User: The target is the bacterial ribonuclease VapC.

Target sequence: MDIFFDTTVLVAASEQSHPHHTQARRALLRVAAGQDKGFMSLHSSAEVYAALTRLPVQPRIHPVEAAHIVTDNILPYFEIVSLGKEDYLEALNTMRSGGWIGAKIYDALLLCCAARCAVERIYTFNLGDFRQLASAGLEEKICAP

Starting minibinder sequence: MEPKYPLSLRAPSGAVFIPFITEGTAERVVAELAREFVVSLDPEDELPPELRRLVEEALRRAQ

Folding the sequences together gives this model.
Amino acid sequence: MDIFFDTTVLVAASEQSHPHHTQARRALLRVAAGQDKGFMSLHSSAEVYAALTRLPVQPRIHPVEAAHIVTDNILPYFEIVSLGKEDYLEALNTMRSGGWIGAKIYDALLLCCAARCAVERIYTFNLGDFRQLASAGLEEKICAP
Amino acid sequence: MEPKYPLSLRAPSGAVFIPFITEGTAERVVAELAREFVVSLDPEDELPPELRRLVEEALRRAQ
């Protein structure tokens, strides 16, 4: 199955104590084994690193651990989709039209990226925001793994 | 060609590493990771028993 992964699923798969770790890890392993074809925005690689190194866990996830997860667990197995100027303009237009603020813009960017992929599903744990931001053709693809 | 298996290792921080191994590469791959990180075998792994034994032995030697 062709599946776009958002940042929340990649983070959940990479950290054992996450409430959704088991479901996210299973989805990641299917991509790594070639059973599913995974797509991700290149921007999510930076977001995963930032999220992992800021998690309030003890001991903390070290920068070397987070970098290794991104470079070795994630990037080698996914089809990488880059964000362009047009994606940013579209996301800003979506945010402005809906009157939404803050970090929701990153969800809008990922949805623009996913819209350019011929994927059957969009995996996220941020279901509410993704469904709110998505066009009708994308909304039906949005689910948790 | 040797079959490959996803190996799930975890650090005390909760970070999860997923290298691929074969019977021929297991000791080297584990030793390389264990030099950089303190890791243990994920109890949910589904490795064949012989390969699991090789991984556990490699972890013991490296740590």
């Amino acid at each position: 199955m062709d599946i776009f992964f958002d940042t929340t699923v990649l983070v959940a798969a990479s950290e054992q104590s996450h409430p959704h770790h088991t479901q996210a890890r299973r989805a990641l392993l299917r991509v790594a084994a070639g059973q599913d074809k995974g797509f991700m925005s290149l921007h999510s690689s930076a977001e995963v690193y930032a999220a992992l190194t800021r998690l309030p866990v003890q001991p903390r996830i070290h920068p070397v651990e987070a970098a290794h997860i991104v470079t070795d667990n994630i990037l080698p197995y996914f089809e990488i989709v880059s964000l362009g100027k047009e994606d940013y303009l579209e996301a800003l237009n979506t945010m402005r039209s809906g009157g939404w603020i803050g970090a929701k813009i990153y969800d809008a960017l990922l949805l623009c990226c996913a819209a350019r992929c011929a994927v059957e599903r969009i995996y996220t744990f941020n279901l509410g925001d993704f469904r709110q931001l998505a066009s009708a053709g994308l909304e039906e693809k949005i689910c948790a793994p | 060609m040797e079959p490959k298996y996803p190996l799930s290792l975890r650090a005390p921080s909760g970070a999860v590493f997923i290298p691929f191994i074969t019977e021929g590469t297991a000791e080297r791959v584990v030793a390389e990771l264990a030099r950089e990180f303190v890791v243990s075998l994920d109890p949910e792994d589904e490795l064949p028993p012989e390969l699991r034994r090789l991984v556990e032995e490699a972890l013991r030697r490296a740590q």

Expert: All structures and binding effects here are computed predictions, not measurements.

User: The first design makes the binder edits P12→F + A15→I. Loop residue P12 rests on target P59, and A15, in the second strand, lies against target I61 and E65. How does predicted binding shift, if at all?

Expert: It shifts downward, so the starting binder remains the parent sequence. The variant has no reliable modelled placement from which to read contacts. Both edits add bulk and may crowd a close fit, but their effects can't be separated.

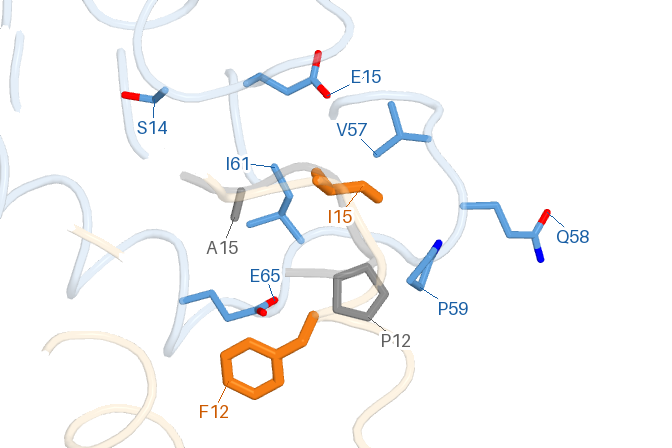
P12→F + A15→I near target P59, I61 and E65, with old side chains gray, new ones orange and target residues blue. Here and below, any dashes link polar atoms that lie close in one sampled model; a bond that most other predictions lack is treated as absent in the text.

User: Binder loop residue I18 touches target L29 and N73, with a backbone hydrogen bond to N73, while F37, in another loop, covers target V64, E65 and H68. Does I18→V + F37→L show enhanced predicted affinity over the parent sequence?

Expert: No, diminished, and the binding geometry is uncertain. Both side chains stay hydrophobic but shrink, so they may reach the target's helices less well.

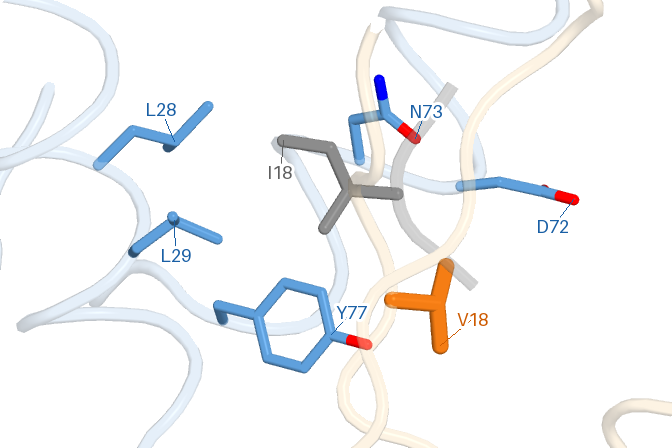
I18→V overlaid on the parent's pose, near target L29, N73 and Y77.

User: Binder loop residue S8 grazes target R25, and R10, in the first strand, touches and hydrogen-bonds to target Q16. Assess whether S8→T + R10→V damages binding.

Expert: It doesn't; predicted binding improves, and both edits enter the parent sequence. T8 lies against target R25 and hydrogen-bonds to it, while V10 still touches target Q16 without the hydrogen bond. Threonine keeps a hydroxyl and adds a methyl group for packing, and valine suits strands, so either edit could contribute.

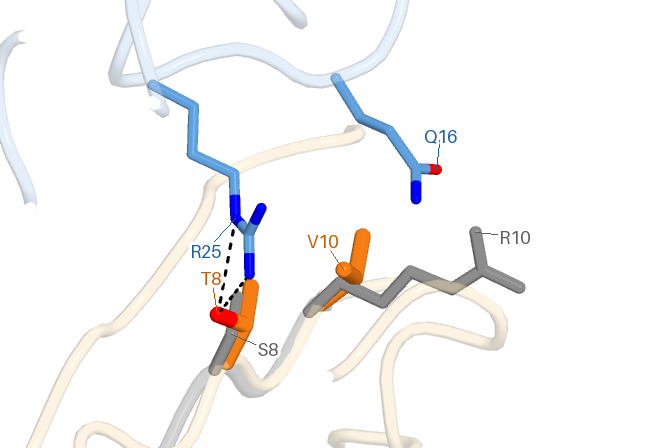
S8→T + R10→V with target Q16 and R25.

User: In the binder's second strand, F17 sits against target E65, H68 and I69, while loop residue E44 only brushes target R25. Can you tell me how binding shifts with F17→Y + E44→Q?

Expert: It is predicted to shift sharply downward. Both new residues keep the same neighbors, but binder V16 loses contact with target H21. Accommodating tyrosine's hydroxyl may displace the strand, though the contacts hardly explain so large a drop, and E44→Q can't be excluded.

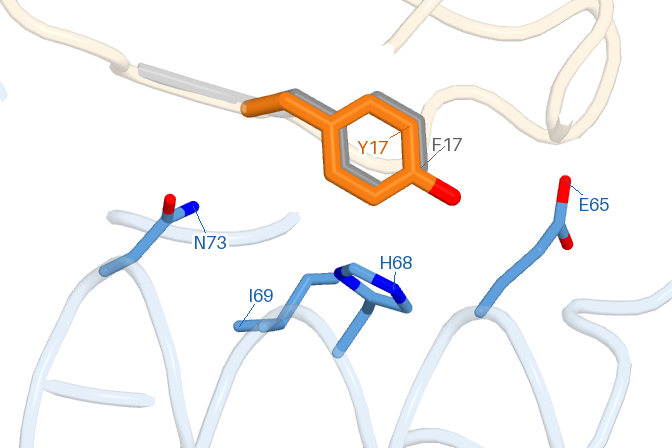
F17→Y with target E65, H68, I69 and N73.

User: Binder loop residue P6 meets target L29. S13, also in a loop, nestles against target P59 and I61 and hydrogen-bonds to target E65. Does P6→Q + S13→L enhance affinity?

Expert: No, predicted affinity is greatly diminished, and no dependable binding arrangement emerges. Leucine lacks serine's hydroxyl and needs more room, while glutamine gives up proline's rigidity. Either could be costly.

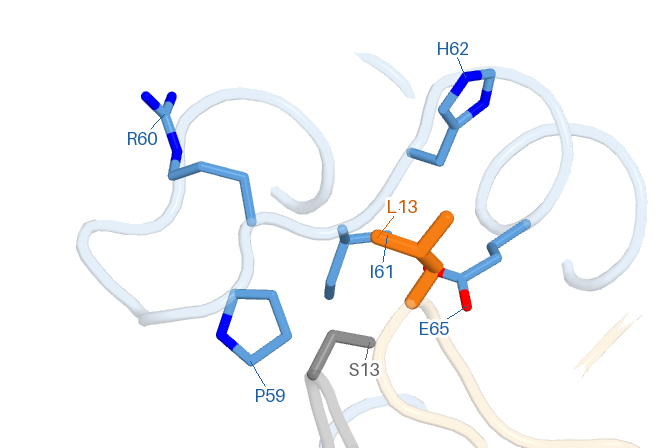
S13→L overlaid on the parent's pose, near target P59, I61 and E65.

User: Assess whether I18→N alone damages binding. The binder's isoleucine contacts target L29 and N73, and its backbone bonds to the latter.

Expert: It does; predicted binding suffers. N18 retains the backbone hydrogen bond and the contact with target L29, but no longer packs against target N73. A polar amide is probably a poorer fit than isoleucine beside the target's leucine, which suggests that the side chain matters even when the backbone bond holds.

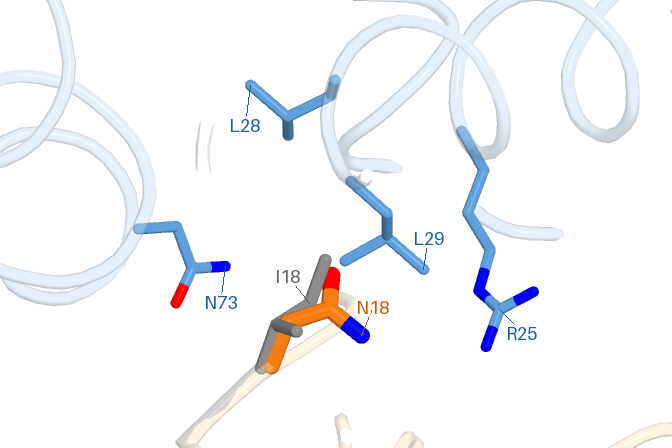
I18→N with target L28, L29 and N73.

User: On the binder's strands, V10 touches target Q16 and F17 touches target E65, H68 and I69. Which way, if any, does binding move with V10→R + F17→L?

Expert: Downward, in the prediction. R10 regains its hydrogen bond to target Q16, while L17 keeps target H68 and I69 but loses E65. Leucine may cover this helix less fully than an aromatic ring, although restoring arginine may also undo part of the earlier gain.

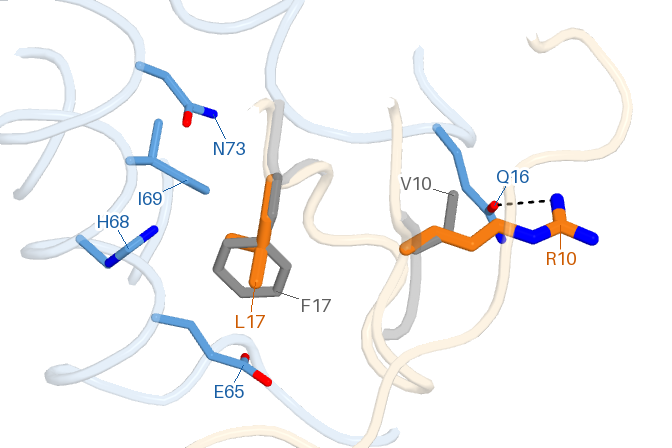
V10→R + F17→L with target Q16, E65, H68 and I69.

User: Binder loop residue V38 has no consistent contact with the target. Does V38→D show enhanced affinity over the parent sequence?

Expert: No, predicted affinity is comparable, and the edit isn't kept. D38 finds no lasting partner either, which probably explains why a charge is tolerated here.

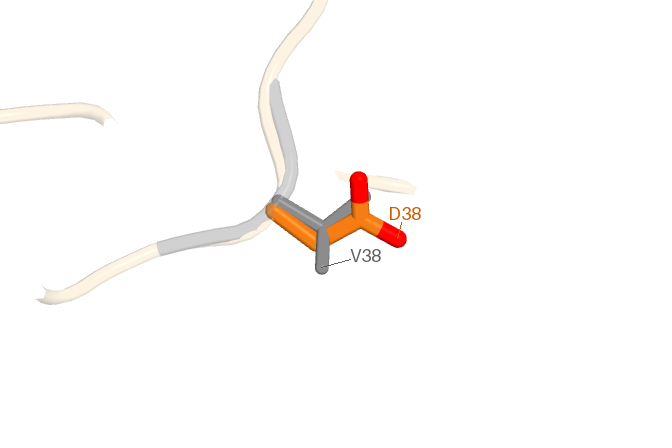
V38→D, with no target residue near enough to draw.

User: Binder S13 hydrogen-bonds to target E65 and touches P59 and I61, while L33, in the binder's first helix, just reaches target H68. Is S13→L + L33→F damaging?

Expert: It is; predicted binding suffers badly, and the binder can't be placed with confidence. Both designs containing S13→L fall steeply, hinting that this loop needs a small polar residue. Neither isolates that edit, however, and the larger ring at binder position 33 could also interfere.

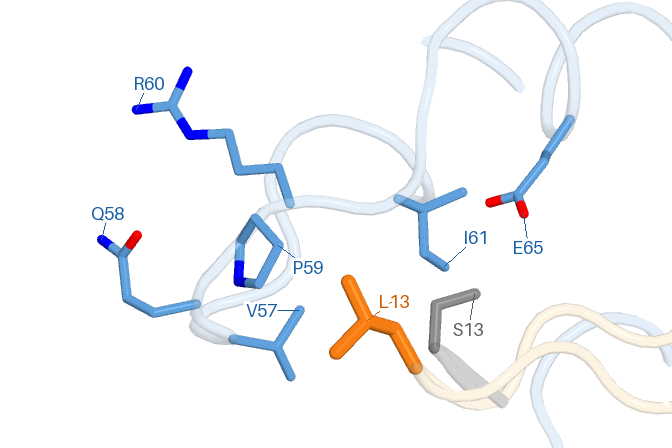
S13→L with target P59, R60, I61 and E65.

User: Binder F17 lies on target E65, H68 and I69, and its neighbor I18 on target L29 and N73. How does binding shift with F17→M + I18→V?

Expert: Computed binding shifts downward. M17 keeps target E65 and H68 but loses I69. V18 makes backbone hydrogen bonds to target N73 and Y77, yet no longer packs against L29 or N73. The added bond apparently can't make up for thinner hydrophobic contact across the two positions.

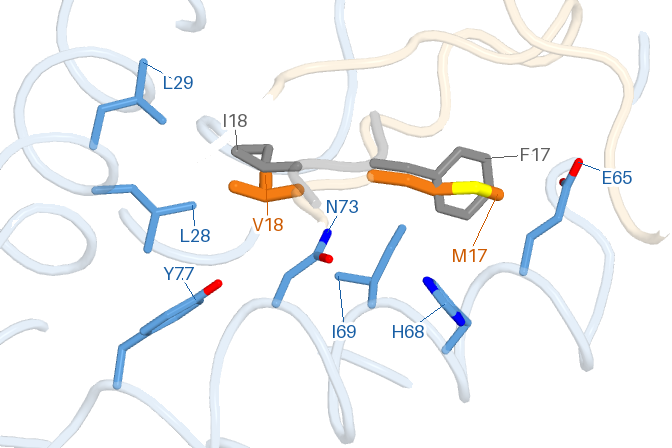
F17→M + I18→V with target L29, H68, I69, N73 and Y77.

User: Binder T8 touches and hydrogen-bonds to target R25, and binder F37 spans target V64, E65 and H68. Does T8→N + F37→I give higher affinity than the parent sequence?

Expert: No, predicted affinity is much lower, with no trustworthy pose to inspect. Asparagine lacks threonine's methyl group, and isoleucine lacks phenylalanine's broad face. The earlier design with leucine at binder position 37 also falls, so the ring may matter, but both come with a second edit.

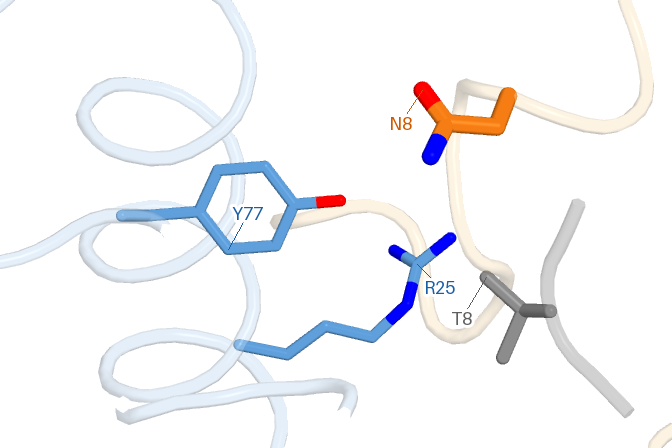
T8→N overlaid on the parent's pose, near target R25 and Y77.

User: Assess whether I18→K harms binding, given that the binder's isoleucine sits against target L29 and N73.

Expert: It does; predicted binding suffers severely, and the binder's position becomes uncertain. Lysine would bring a positive charge beside the target's hydrophobic L28 and L29, with target R25 nearby. Together with the asparagine result, this suggests a site that prefers a nonpolar side chain.

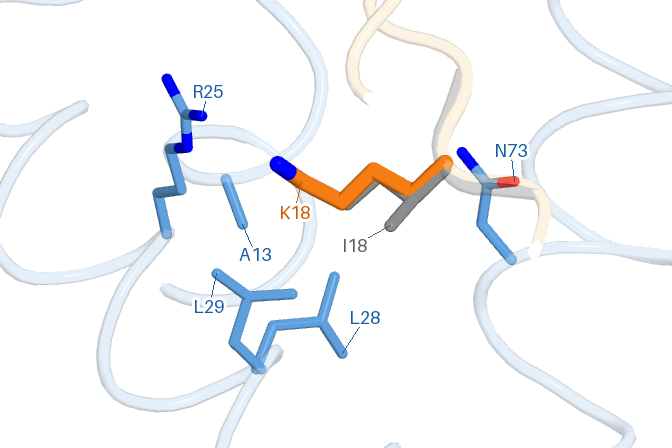
I18→K with target R25, L28, L29 and N73.

User: Binder A11, in the first strand, skims target E65. V16, in the second, touches target S14, E15, Q16 and H21, and its backbone hydrogen-bonds to target N73 and the backbone of S14. Does binding shift with A11→H + V16→M?

Expert: It shifts far downward in the prediction, leaving no well-defined complex. Larger side chains may keep the binder's strand from approaching closely enough to pair with the target's backbone, though neither edit can be singled out.

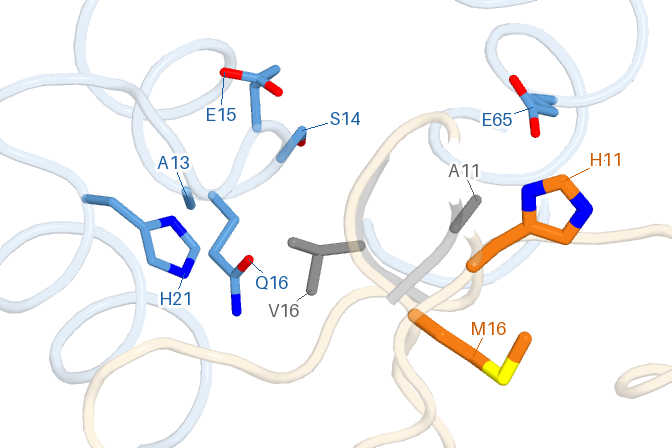
A11→H + V16→M overlaid on the parent's pose, near target S14, Q16, H21 and E65.

User: Binder A15 tucks against target I61 and E65. Does A15→I on its own enhance affinity?

Expert: No, modelled affinity is strongly diminished. I15 keeps both contacts and adds target I69, but neighboring binder V16 loses target E15. The branched side chain probably wedges the strand out of its close fit, so touching more of the target needn't mean fitting it better.

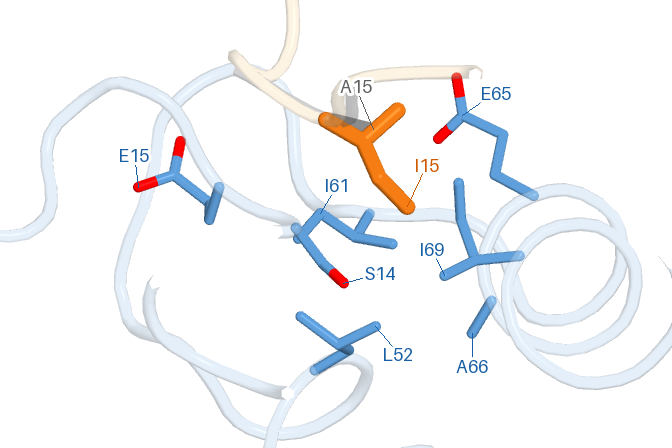
A15→I with target E15, I61, E65 and I69.

User: Binder T8 leans on and hydrogen-bonds to target R25, while E36, in the binder's first helix, scarcely meets target V64. Does T8→Q + E36→W damage binding?

Expert: It does; predicted binding suffers. Q8 preserves both interactions with target R25 and also reaches L29, but W36 finds no stable partner, and binder A15 loses contact with target E65. The tryptophan seems to add bulk for no return, and either edit might disturb how the strand sits.

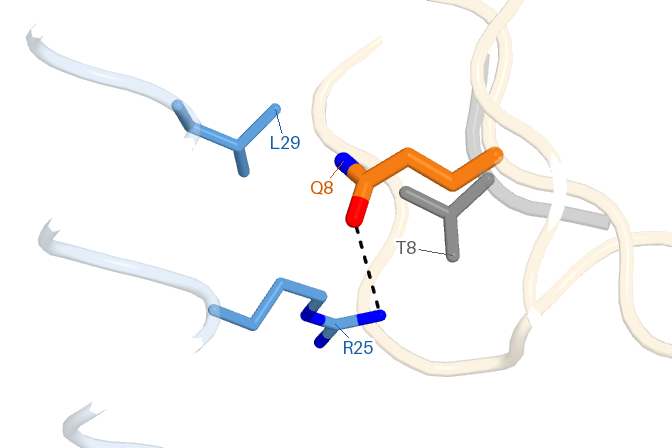
T8→Q with target R25 and L29.

User: Binder P6 rests on target L29, and G14, in the second strand, shares a backbone-to-backbone hydrogen bond with target Q16. How does binding respond to P6→G + G14→D?

Expert: It is predicted to drop steeply, and no convincing pose is found. Glycine at position 6 may loosen the binder's loop, while aspartate at 14 would add bulk and negative charge near target E15 and E65. Both are plausible causes.

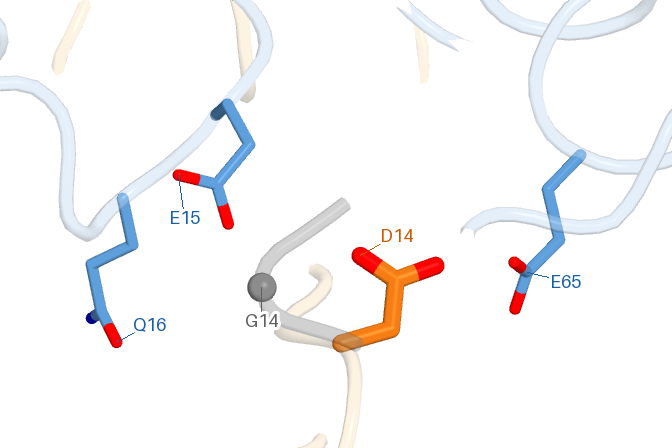
G14→D overlaid on the parent's pose, near target E15, Q16 and E65.

User: In the parent sequence, loop residue F20 contacts target A32, A33 and Y77. Does F20→W show enhanced affinity?

Expert: Yes, predicted affinity is enhanced, and W20 joins the parent sequence. It stays on target A32 and A33 but no longer packs against Y77. The wider indole may cover the two small alanines better, although the contacts alone don't explain the gain.

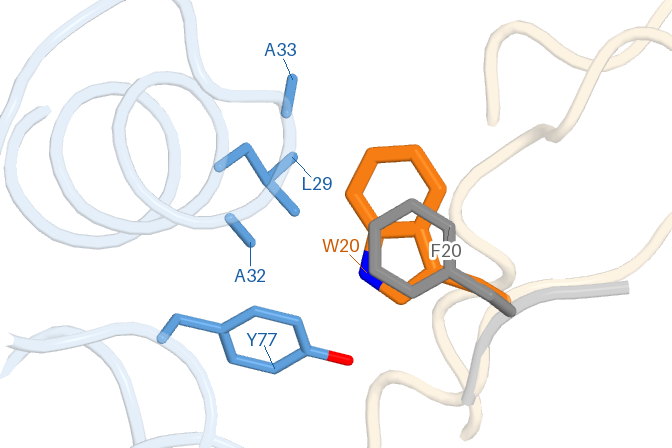
F20→W with target L29, A32, A33 and Y77.

User: Binder helix residue E36 makes only glancing contact with target V64, and binder loop residue D45 has no regular partner on the target. Assess whether E36→R + D45→S damages binding.

Expert: It doesn't; predicted binding improves, and both edits are kept. R36 hydrogen-bonds to target H68, S45 lightly brushes target R25, and the unchanged binder D42 gains a hydrogen bond to target Q16. Arginine's reach and charge may suit a surface that includes target E65, while serine may let its loop settle differently. The credit belongs to the pair.

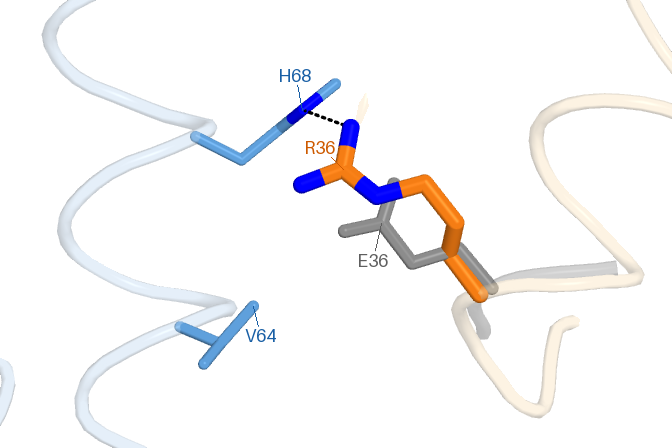
E36→R with target V64 and H68.

User: Which design is best overall?

Expert: The one carrying S8→T + R10→V + F20→W + E36→R + D45→S. It is predicted to bind far better than the starting binder, with a confidently modelled interface.

Final sequence: MEPKYPLTLVAPSGAVFIPWITEGTAERVVAELARRFVVSLDPESELPPELRRLVEEALRRAQ

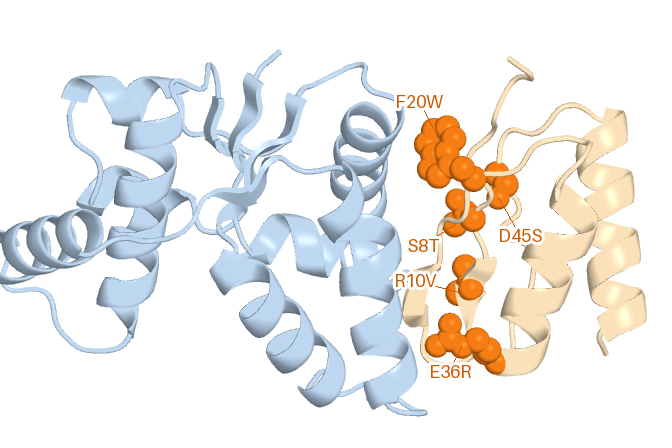
The final complex, with the target pale blue, the binder pale orange and side chains that differ from the start as orange spheres.

User: What does this target want from a binder?

Expert: The predictions favor a closely seated strand and adjoining loop, with binder G14, V16 and I18 making backbone hydrogen bonds to target Q16, S14 and N73. Binder position 15 does better small, and position 18 does best as hydrophobic isoleucine. Paired edits suggest, less firmly, keeping the binder's small S13 and G14, compact V16, and phenylalanines at 17 and 37 against the target helix around E65 and H68.

Around that center, they favor tryptophan at binder position 20, over target A32 and A33. They also favor two binder pairs: T8 with V10, beside target R25 and Q16, and R36 with S45, where the arginine reaches target H68.

They argue against bulk at binder position 15, and probably throughout 11 to 16, against polar or charged side chains at 18, and more tentatively against replacing the rings at 17 and 37. An extra contact isn't expected to help if it unseats the central strand.